A binder for this site on bacterial flavodoxin has to cover two kinds of surface at once. One is a helix with exposed, largely nonpolar side chains. The other is a set of loops that mix aromatic rings with polar backbone groups, which are costly to bury without hydrogen-bond partners.

Target sequence: MADKILVAYYSKTGHTKAAAQKIAKAAGGALHEIVPTKEYPASYVATVAVAKWEQLKNEKPALNDKVQGFEDYNVVLVGFPIWWFTCPQLIKTFMESYDFTGKTVYPFCTHGGSGPKNSTRDIRSICPVADVKECFDATKDLTDAKIKNWLGLD

Starting binder, a 67-residue miniprotein: DEAAELIKFFLNDGDFSVDSLKKFAKFLKQIAIQDEEFKEWYKEFKRALKTGDIKKVKKLLRKVFYQ

Predicted complex (target, then binder):
């Protein structure tokens, strides 16, 4: 009867990871790190260029490990940093890798000043069968109260 | 593949060197299509690079690409 919550996230340098850990603790969710098979380069500028090229070509990078028991989660939180005005392309791979029929998706992002931008639109476009909520800004002042209010758990 | 060539292109000059930033700006101009949001950001980025305001360059990059 209670919702089973998955917190899936991608993080390059730990900002989104820290948000995801806090969110999972407050929500009682299971954590899953989204990891691309091919690592992004250590160089910041190289990563920025590769990410833009992926976006322009609509590349969907392959992912490592699958979520075990994905079908049992009714609520899926999806966390990411904002890359070039939207979610990273590998989030599209994640959304395509599972059956989201009948599931509620709560995206959340970290950003360097842009806000969520086009991330809600793009996730809804790639996964129209899910109930995708507005992307939550998890960048600053993330508290248990804000998380519970966002997820309707208060 | 094309991603590997991009990585080689930038790795030779080091991160945030003058040469690396110039190569990066050329890359962006070559792929800049009629996206108004990108064009507005690119104008500011190029201006900051021309004045040598590296602090502003880093801030502009962080705004569109967060790690």
């Amino acid at each position: 009867m209670a919702d089973k919550i998955l917190v899936a996230y991608y993080s390059k340098t730990g900002h989104t990871k820290a948000a995801a850990q806090k969110i999972a603790k407050a929500a009682g969710g299971a954590l899953h790190e989204i990891v691309p098979t091919k690592e992004y380069p250590a160089s910041y500028v190289a990563t920025v260029a590769v990410a833009k090229w992926e976006q322009l070509k609509n590349e969907k990078p392959a992912l490592n490990d699958k979520v075990q028991g994905f079908e049992d989660y009714n609520v899926v939180l999806v966390g990411f940093p904002i890359w070039w005005f939207t979610c990273p392309q590998l989030i599209k791979t994640f959304m395509e890798s599972y059956d989201f029929t009948g599931k509620t998706v709560y995206p959340f992002c970290t950003h360097g000043g842009s806000g969520p931008k086009n991330s809600t639109r793009d996730i809804r476009s790639i996964c129209p069968v899910a109930d995708v909520k507005e992307c939550f800004d998890a960048t600053k002042d993330l508290t248990d109260a804000k998380i519970k209010n966002w997820l309707g758990l208060d | 593949d094309e991603a590997a060539e991009l990585i080689k292109f930038f790795l030779n000059d080091g991160d945030f060197s003058v040469d690396s930033l110039k190569k990066f700006a050329k890359f962006l101009k070559q792929i800049a299509i009629q996206d108004e949001e990108f064009k507005e950001w690119y104008k500011e980025f190029k201006r900051a690079l021309k004045t040598g305001d590296i602090k502003k360059v880093k801030k502009l990059l962080r705004k569109v690409f967060y790690q």

All structures here are predicted, and every verdict on binding is computed from them, not measured. At the start, the binder's first two helices lie against the target helix spanning Tyr44 to Leu56, and its C-terminal tail reaches the loops around target Thr13, Trp83 and His111. Each candidate is made from the best design so far and compared with it. Mutated residues belong to the binder, and the partners they touch belong to the target.

The first candidate, Ile31Leu, alters a helix 2 residue that touches target Lys52 and Leu56. The mutation is predicted to benefit binding and is kept. Leu31 retains Leu56 and reaches Trp53, while binder Ile33 picks up Lys52. Moving the branch point outward probably fits the side chain better against the indole.

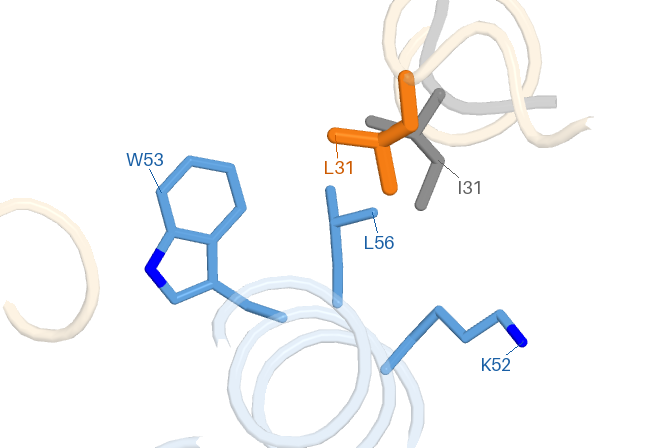
Ile31Leu beside target Lys52, Trp53 and Leu56, with the old side chain gray, the new one orange and target residues blue. These views use one predicted model apiece and draw its polar contacts as dashes; the text follows the consensus of the predictions, so the two can differ.

Phe24Tyr and Leu28Arg come next, both in helix 2. Phe24 covers target Val45, Val48, Ala49 and Trp84, and Leu28 also meets Trp84. In this binder, the pair sharply reduces predicted binding. The binder repositions, leaving Tyr24 against Leu56 and Arg28 without a lasting partner. A hydroxyl and a charge plausibly suit this nonpolar patch poorly, though their effects cannot be separated.

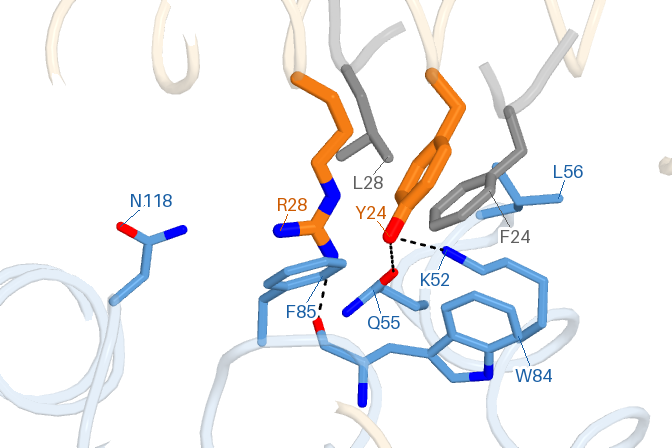
Phe24Tyr and Leu28Arg, with the old binder laid onto the new pose, near target Lys52, Leu56, Trp84 and Phe85.

Val64Ala trims a helix 4 residue that rests on target Trp84 and Phe85 and forms a backbone hydrogen bond with Trp84. Given this mutation, the model expects improved binding, and it is carried forward. Ala64 still touches both rings and adds a backbone bond with Phe85. The smaller side chain may let the main chains approach more closely.

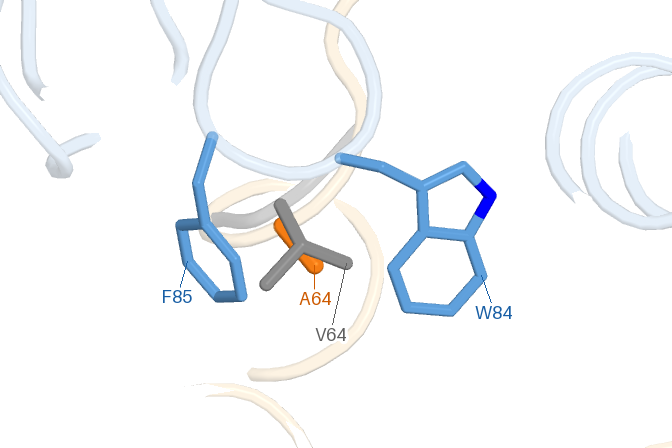
Val64Ala with target Trp84 and Phe85.

Ile33Leu changes a loop residue touching target Lys52 and Leu56, and Arg62Pro a helix 4 residue whose backbone hydrogen-bonds to Tyr44. This candidate is predicted to be a far worse binder than the best design so far. Leu33 disengages, Pro62 only grazes Tyr44 and Gly112, and binder Asp15 loses its hydrogen bonds. Proline, which lacks an amide hydrogen, may distort the helix leading into the tail.

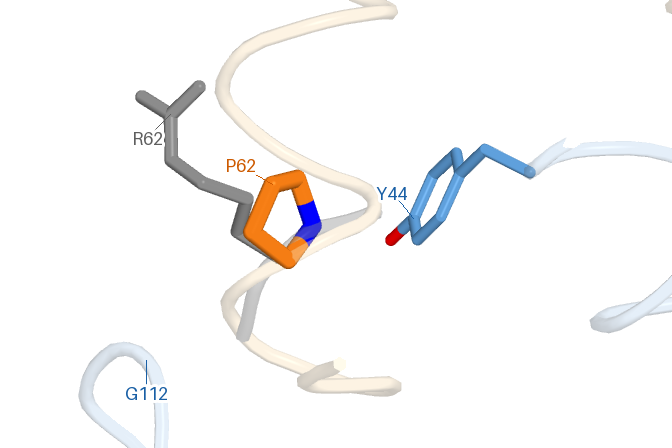
Arg62Pro with target Tyr44 and Gly112.

Another candidate pairs Arg62Pro with Asp15Lys, in a loop where the aspartate hydrogen-bonds to target Ser43 and the Tyr44 backbone. The change seems to hurt predicted binding badly. Lys15 finds no stable partner, and Pro62 again makes only glancing contact. Proline is common to both losses and is the likelier cause, although it is not tested alone.

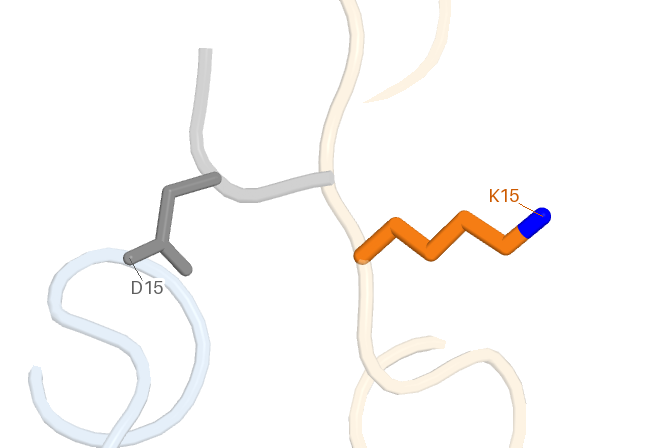
Asp15Lys, with the old binder laid onto the new pose and no target residue near enough to draw.

Ile7Leu, Phe24Leu and Phe65His are made together. Ile7 in helix 1 touches target Ala49 and Val50, Phe24 covers the patch around Val48, and Phe65 in the tail sits among Tyr44, Thr47, Val48, Ala51, Trp83 and Trp84. Modeling suggests that the binder gains affinity, and all three are kept. Leu7 extends to Trp53, Leu24 gives up Trp84, and His65 gives up Ala51 and Trp84. Binder Gln67 gains a hydrogen bond to the Tyr44 backbone. The smaller side chains may let neighbors settle, but no single mutation can be credited.

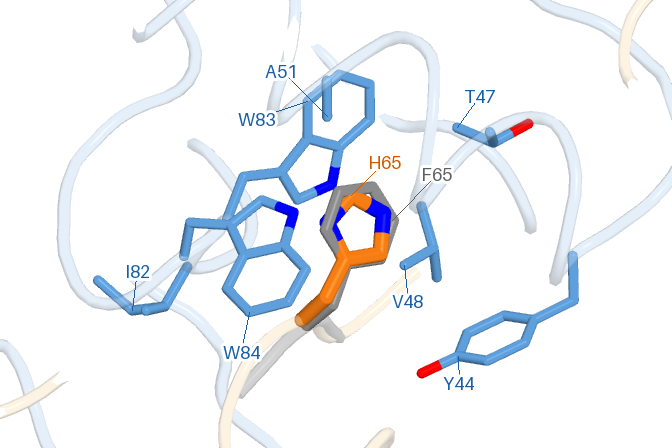
Phe65His with target Tyr44, Thr47, Val48, Ala51, Trp83 and Trp84.

The next candidate combines Leu7His, Ala64Glu and Gln67Thr. Leu7 lies on the target helix, Ala64 adjoins Trp84 and Phe85, and the terminal Gln67 hydrogen-bonds to Lys12, Thr13 and Tyr44. The set is predicted to harm binding. His7 leaves the helix for target Pro41, and Glu64 loses the Phe85 backbone bond. Thr67 bonds to target Thr13 and His15 but no longer to Lys12 or Tyr44. Polar groups at two nonpolar contacts may account for the loss.

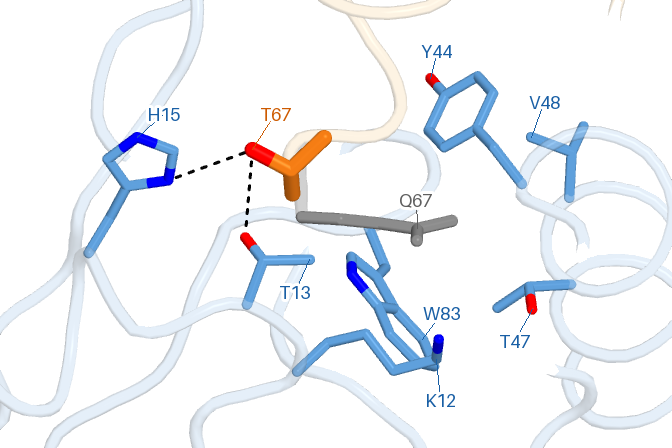
Gln67Thr with target Lys12, Thr13, His15 and Tyr44.

Leu21Phe enlarges a helix 2 residue that only brushes target Val45. It does not appreciably alter predicted binding and is not kept. The ring makes fuller contact with Val45, but extra nonpolar area at this edge apparently adds little.

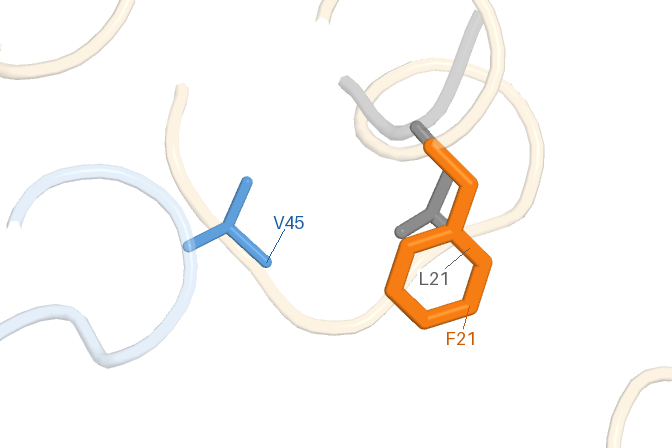
Leu21Phe with target Val45.

Glu37Asp shortens a helix 3 residue that leans on target Phe85 and forms a salt bridge with Lys117. The model expects essentially unaltered binding, and glutamate stays. Asp37 loses the bridge and just skims Phe85 and Asn118. The ion pair may be worth little because water competes for both charges.

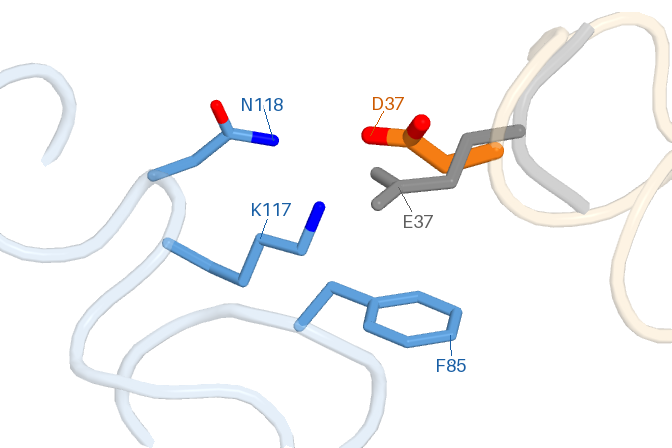
Glu37Asp with target Phe85, Lys117 and Asn118.

Leu21Thr, Leu24Asn and Tyr66Trp follow. Leu21 is marginal, Leu24 covers target Val45, Val48 and Ala49, and Tyr66 in the tail lies against His15, Thr110, His111 and Gly112. The candidate is computed to bind far worse than the best design so far. Trp66 keeps those neighbors and adds a hydrogen bond to Thr110, but Thr21 and Asn24 lose the target, the binder shifts, and its Leu7 detaches. The damage therefore probably stems from the polar mutations in helix 2.

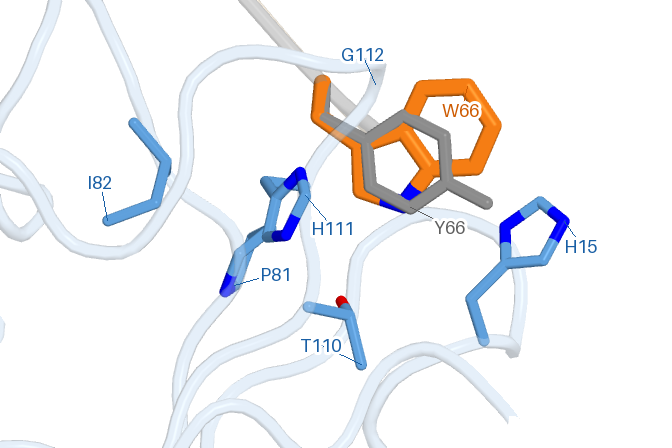
Tyr66Trp with target His15, Thr110, His111 and Gly112.

Leu28Tyr replaces a helix 2 residue lodged between target Lys52 and Trp84. The change seems to hurt predicted binding. Tyr28 keeps both partners and adds a hydrogen bond to the Val48 backbone, so the contacts do not explain the loss. The space may simply suit a compact aliphatic group.

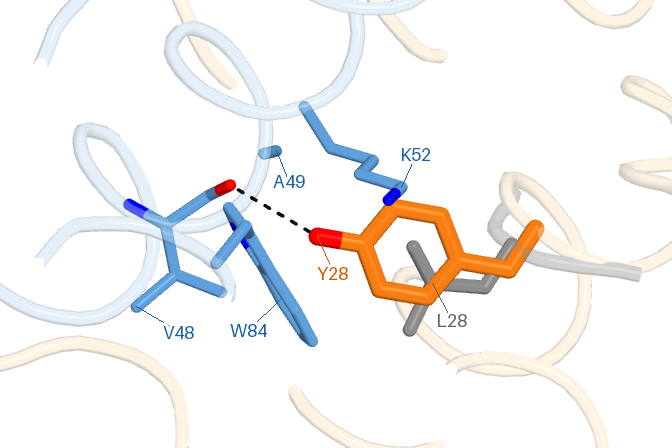
Leu28Tyr with target Val48, Ala49, Lys52 and Trp84.

Leu21Pro and Gln67Met alter the light contact with target Val45 and the terminal hydrogen-bonding residue. Modeling suggests a large loss of affinity. Met67 keeps its backbone bonds to Thr13 but loses those to Lys12 and Tyr44, which need a polar side chain. Pro21 leaves the target and the binder moves, weakening helix 1's hold on Ala46 and Ala49. Either the lost bonds or a proline-distorted helix could be responsible.

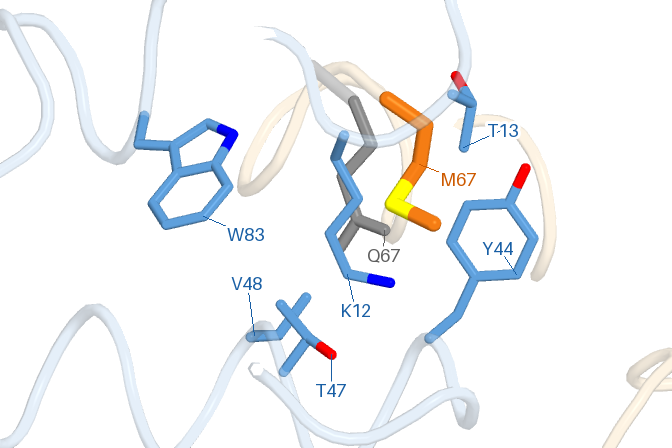
Gln67Met with target Lys12, Thr13, Tyr44 and Thr47.

Ala3Leu, Phe27Met and Trp41Tyr span the first three helices. Ala3 touches target Trp53, Phe27 touches Ala49 and Trp53, and Trp41 touches Trp84 and Phe85. The combination is predicted to be very harmful to binding. Each new residue keeps its partners, yet binder Leu7, Leu31 and Ile33 all lose contacts. Altered packing within the binder may be the cause, but the evidence is indirect.

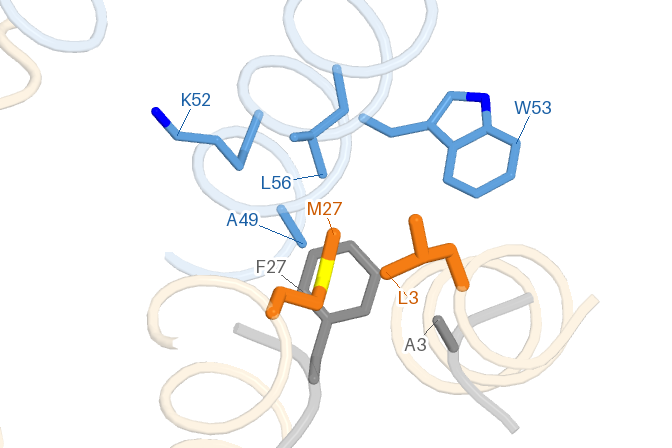
Phe27Met and Ala3Leu with target Ala49, Lys52, Trp53 and Leu56.

Ala64Leu and His65Val change adjacent residues, the first against target Trp84 and Phe85, the second against Tyr44, Thr47, Val48 and Trp83. Together they greatly reduce predicted binding. Leu64 loses the Phe85 backbone bond, as valine and glutamate there also lack it, and Val65 no longer reaches Thr47. Crowding at 64 and an underfilled pocket at 65 are both plausible.

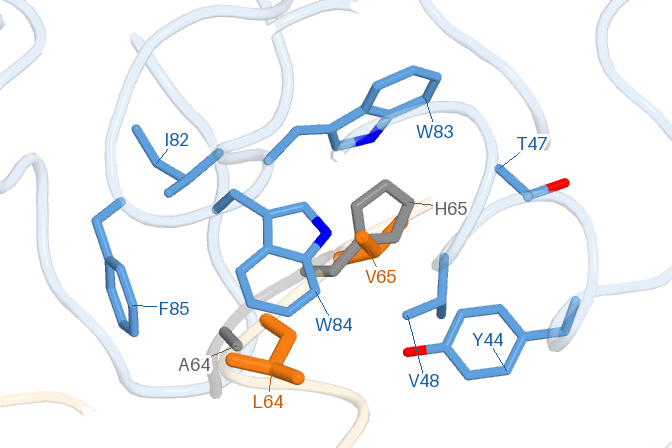
His65Val and Ala64Leu with target Tyr44, Thr47, Val48, Trp83, Trp84 and Phe85.

Lys63Glu reverses the charge of a helix 4 residue beside target Gly113 and Ser114. The model expects about the same binding, so the mutation is set aside. Glu63 touches only Gly113. Neither neighbor is charged, which may explain the indifference.

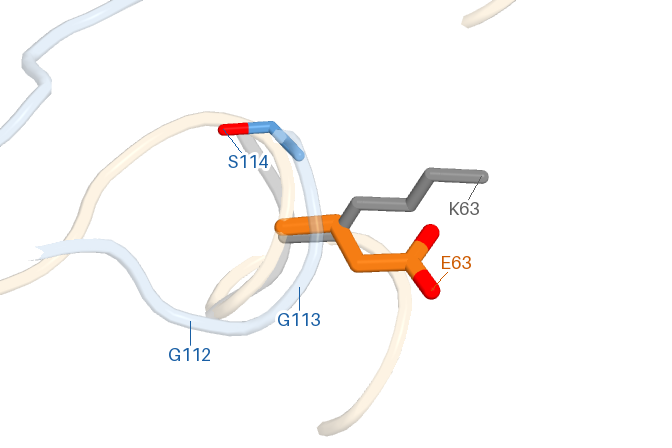
Lys63Glu with target Gly112, Gly113 and Ser114.

Glu37Asp returns with His65Phe, changing the partner of target Lys117 and the ring beside Tyr44 and Trp83. The candidate is predicted to bind about as well as the best design so far and is not adopted. Asp37 loses the salt bridge. Phe65 regains Ala51 and Trp84, while binder Ala64 and Gln67 lose hydrogen bonds. These effects may cancel, and since Glu37Asp alone is neutral, either ring appears acceptable at 65.

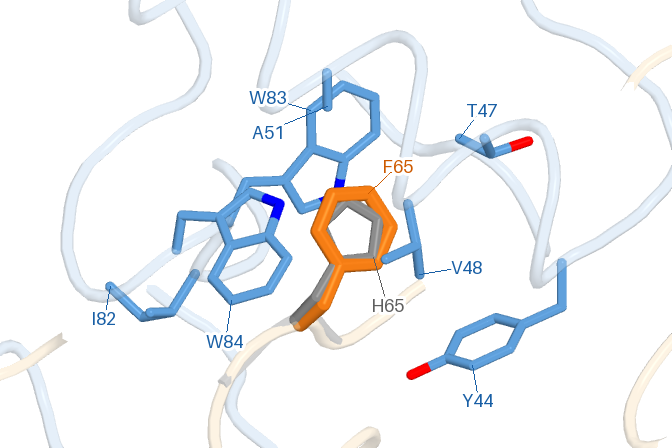
His65Phe with target Tyr44, Thr47, Val48, Ala51, Trp83 and Trp84.

Phe10Leu, at a helix 1 position covering target Val45, Ala46 and Ala49, is combined with Lys63Glu beside Gly113 and Ser114. The change seems to help predicted binding, and both mutations are kept. Leu10 touches only Ala49, but binder Leu11 now reaches Val50. The Glu63 backbone hydrogen-bonds to Ser114, and binder Glu37 bonds to Asn118. Because Lys63Glu alone is neutral, the gain likely comes from Phe10Leu or the pairing, perhaps by letting helix 1 seat better.

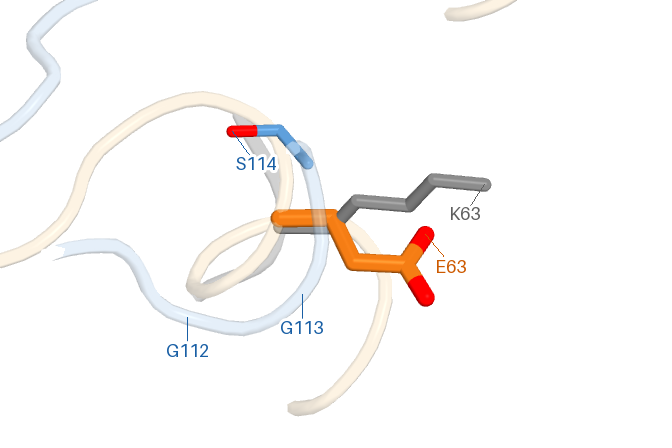
Lys63Glu with target Gly112, Gly113 and Ser114.

Asp15Lys and Glu37Asp are then combined. By now Asp15 only grazes target Ser43 and Val45, while Glu37 engages Phe85, Lys117 and Asn118. Modeling suggests that the binder retains its affinity, and neither mutation is kept. Both new side chains make only faint contact. Lysine is thus tolerated at 15 in this design, which fits the idea that proline drove the earlier loss.

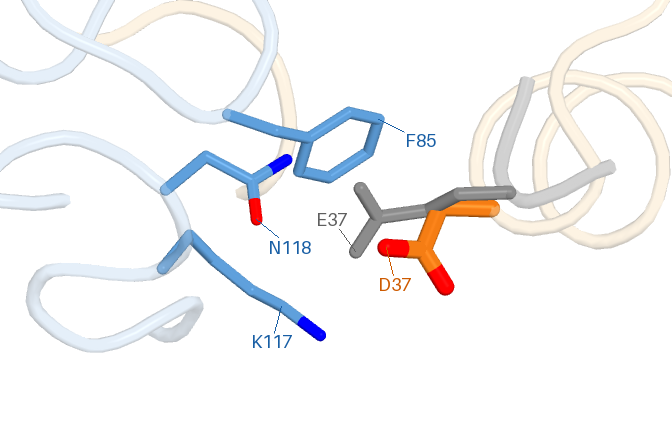
Glu37Asp with target Phe85, Lys117 and Asn118.

Trp41Asp replaces the helix 3 indole that rests on target Trp84 and Phe85. It is predicted to be harmful to binding. Asp41 touches only Phe85, and binder Glu37 loses its contact with Phe85 and its salt bridge. A small charged group probably cannot cover these rings as tryptophan does.

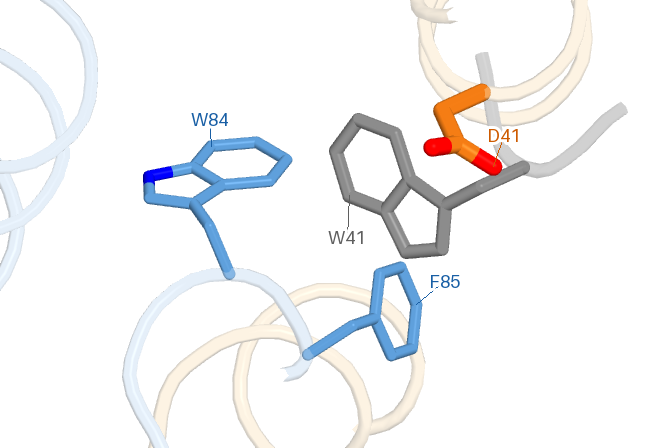
Trp41Asp with target Trp84 and Phe85.

The best design overall carries Ile7Leu, Phe10Leu, Phe24Leu, Ile31Leu, Lys63Glu, Val64Ala and Phe65His. It is predicted to bind far better than the starting design, and its interface is modeled with confidence.

Final sequence: DEAAELLKFLLNDGDFSVDSLKKLAKFLKQLAIQDEEFKEWYKEFKRALKTGDIKKVKKLLREAHYQ

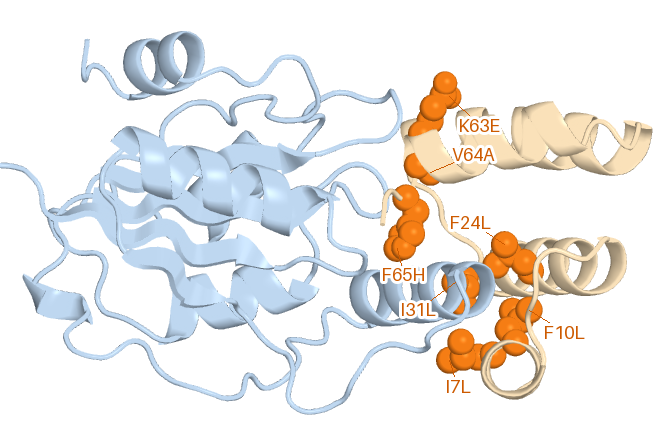
The final complex, with the target pale blue, the binder pale orange and side chains that differ from the start as orange spheres.

The predictions favor a nonpolar face against the target helix, with leucines at binder positions 7, 10, 24, 28 and 31, alongside Phe27, covering target Val45, Val48, Ala49, Val50, Trp53 and Leu56. At target Trp84 and Phe85, they favor a large aromatic at binder position 41 and a small residue at 64 that permits backbone pairing. The tail is best modeled with histidine or phenylalanine at 65, an aromatic at 66, and glutamine at 67 within reach of target Lys12, Thr13 and Tyr44. Binder positions 15, 37 and 63 tolerate the swaps tried, as does 21 with phenylalanine.

The predictions disfavor tyrosine at binder position 28 and aspartate at 41. Less certainly, because these mutations come in groups, they disfavor polar side chains at 7 and 24, arginine at 28, bulk at 64, and proline in helices 2 and 4. An added hydrogen bond or contact does not by itself raise predicted affinity, and a close nonpolar fit appears to matter more.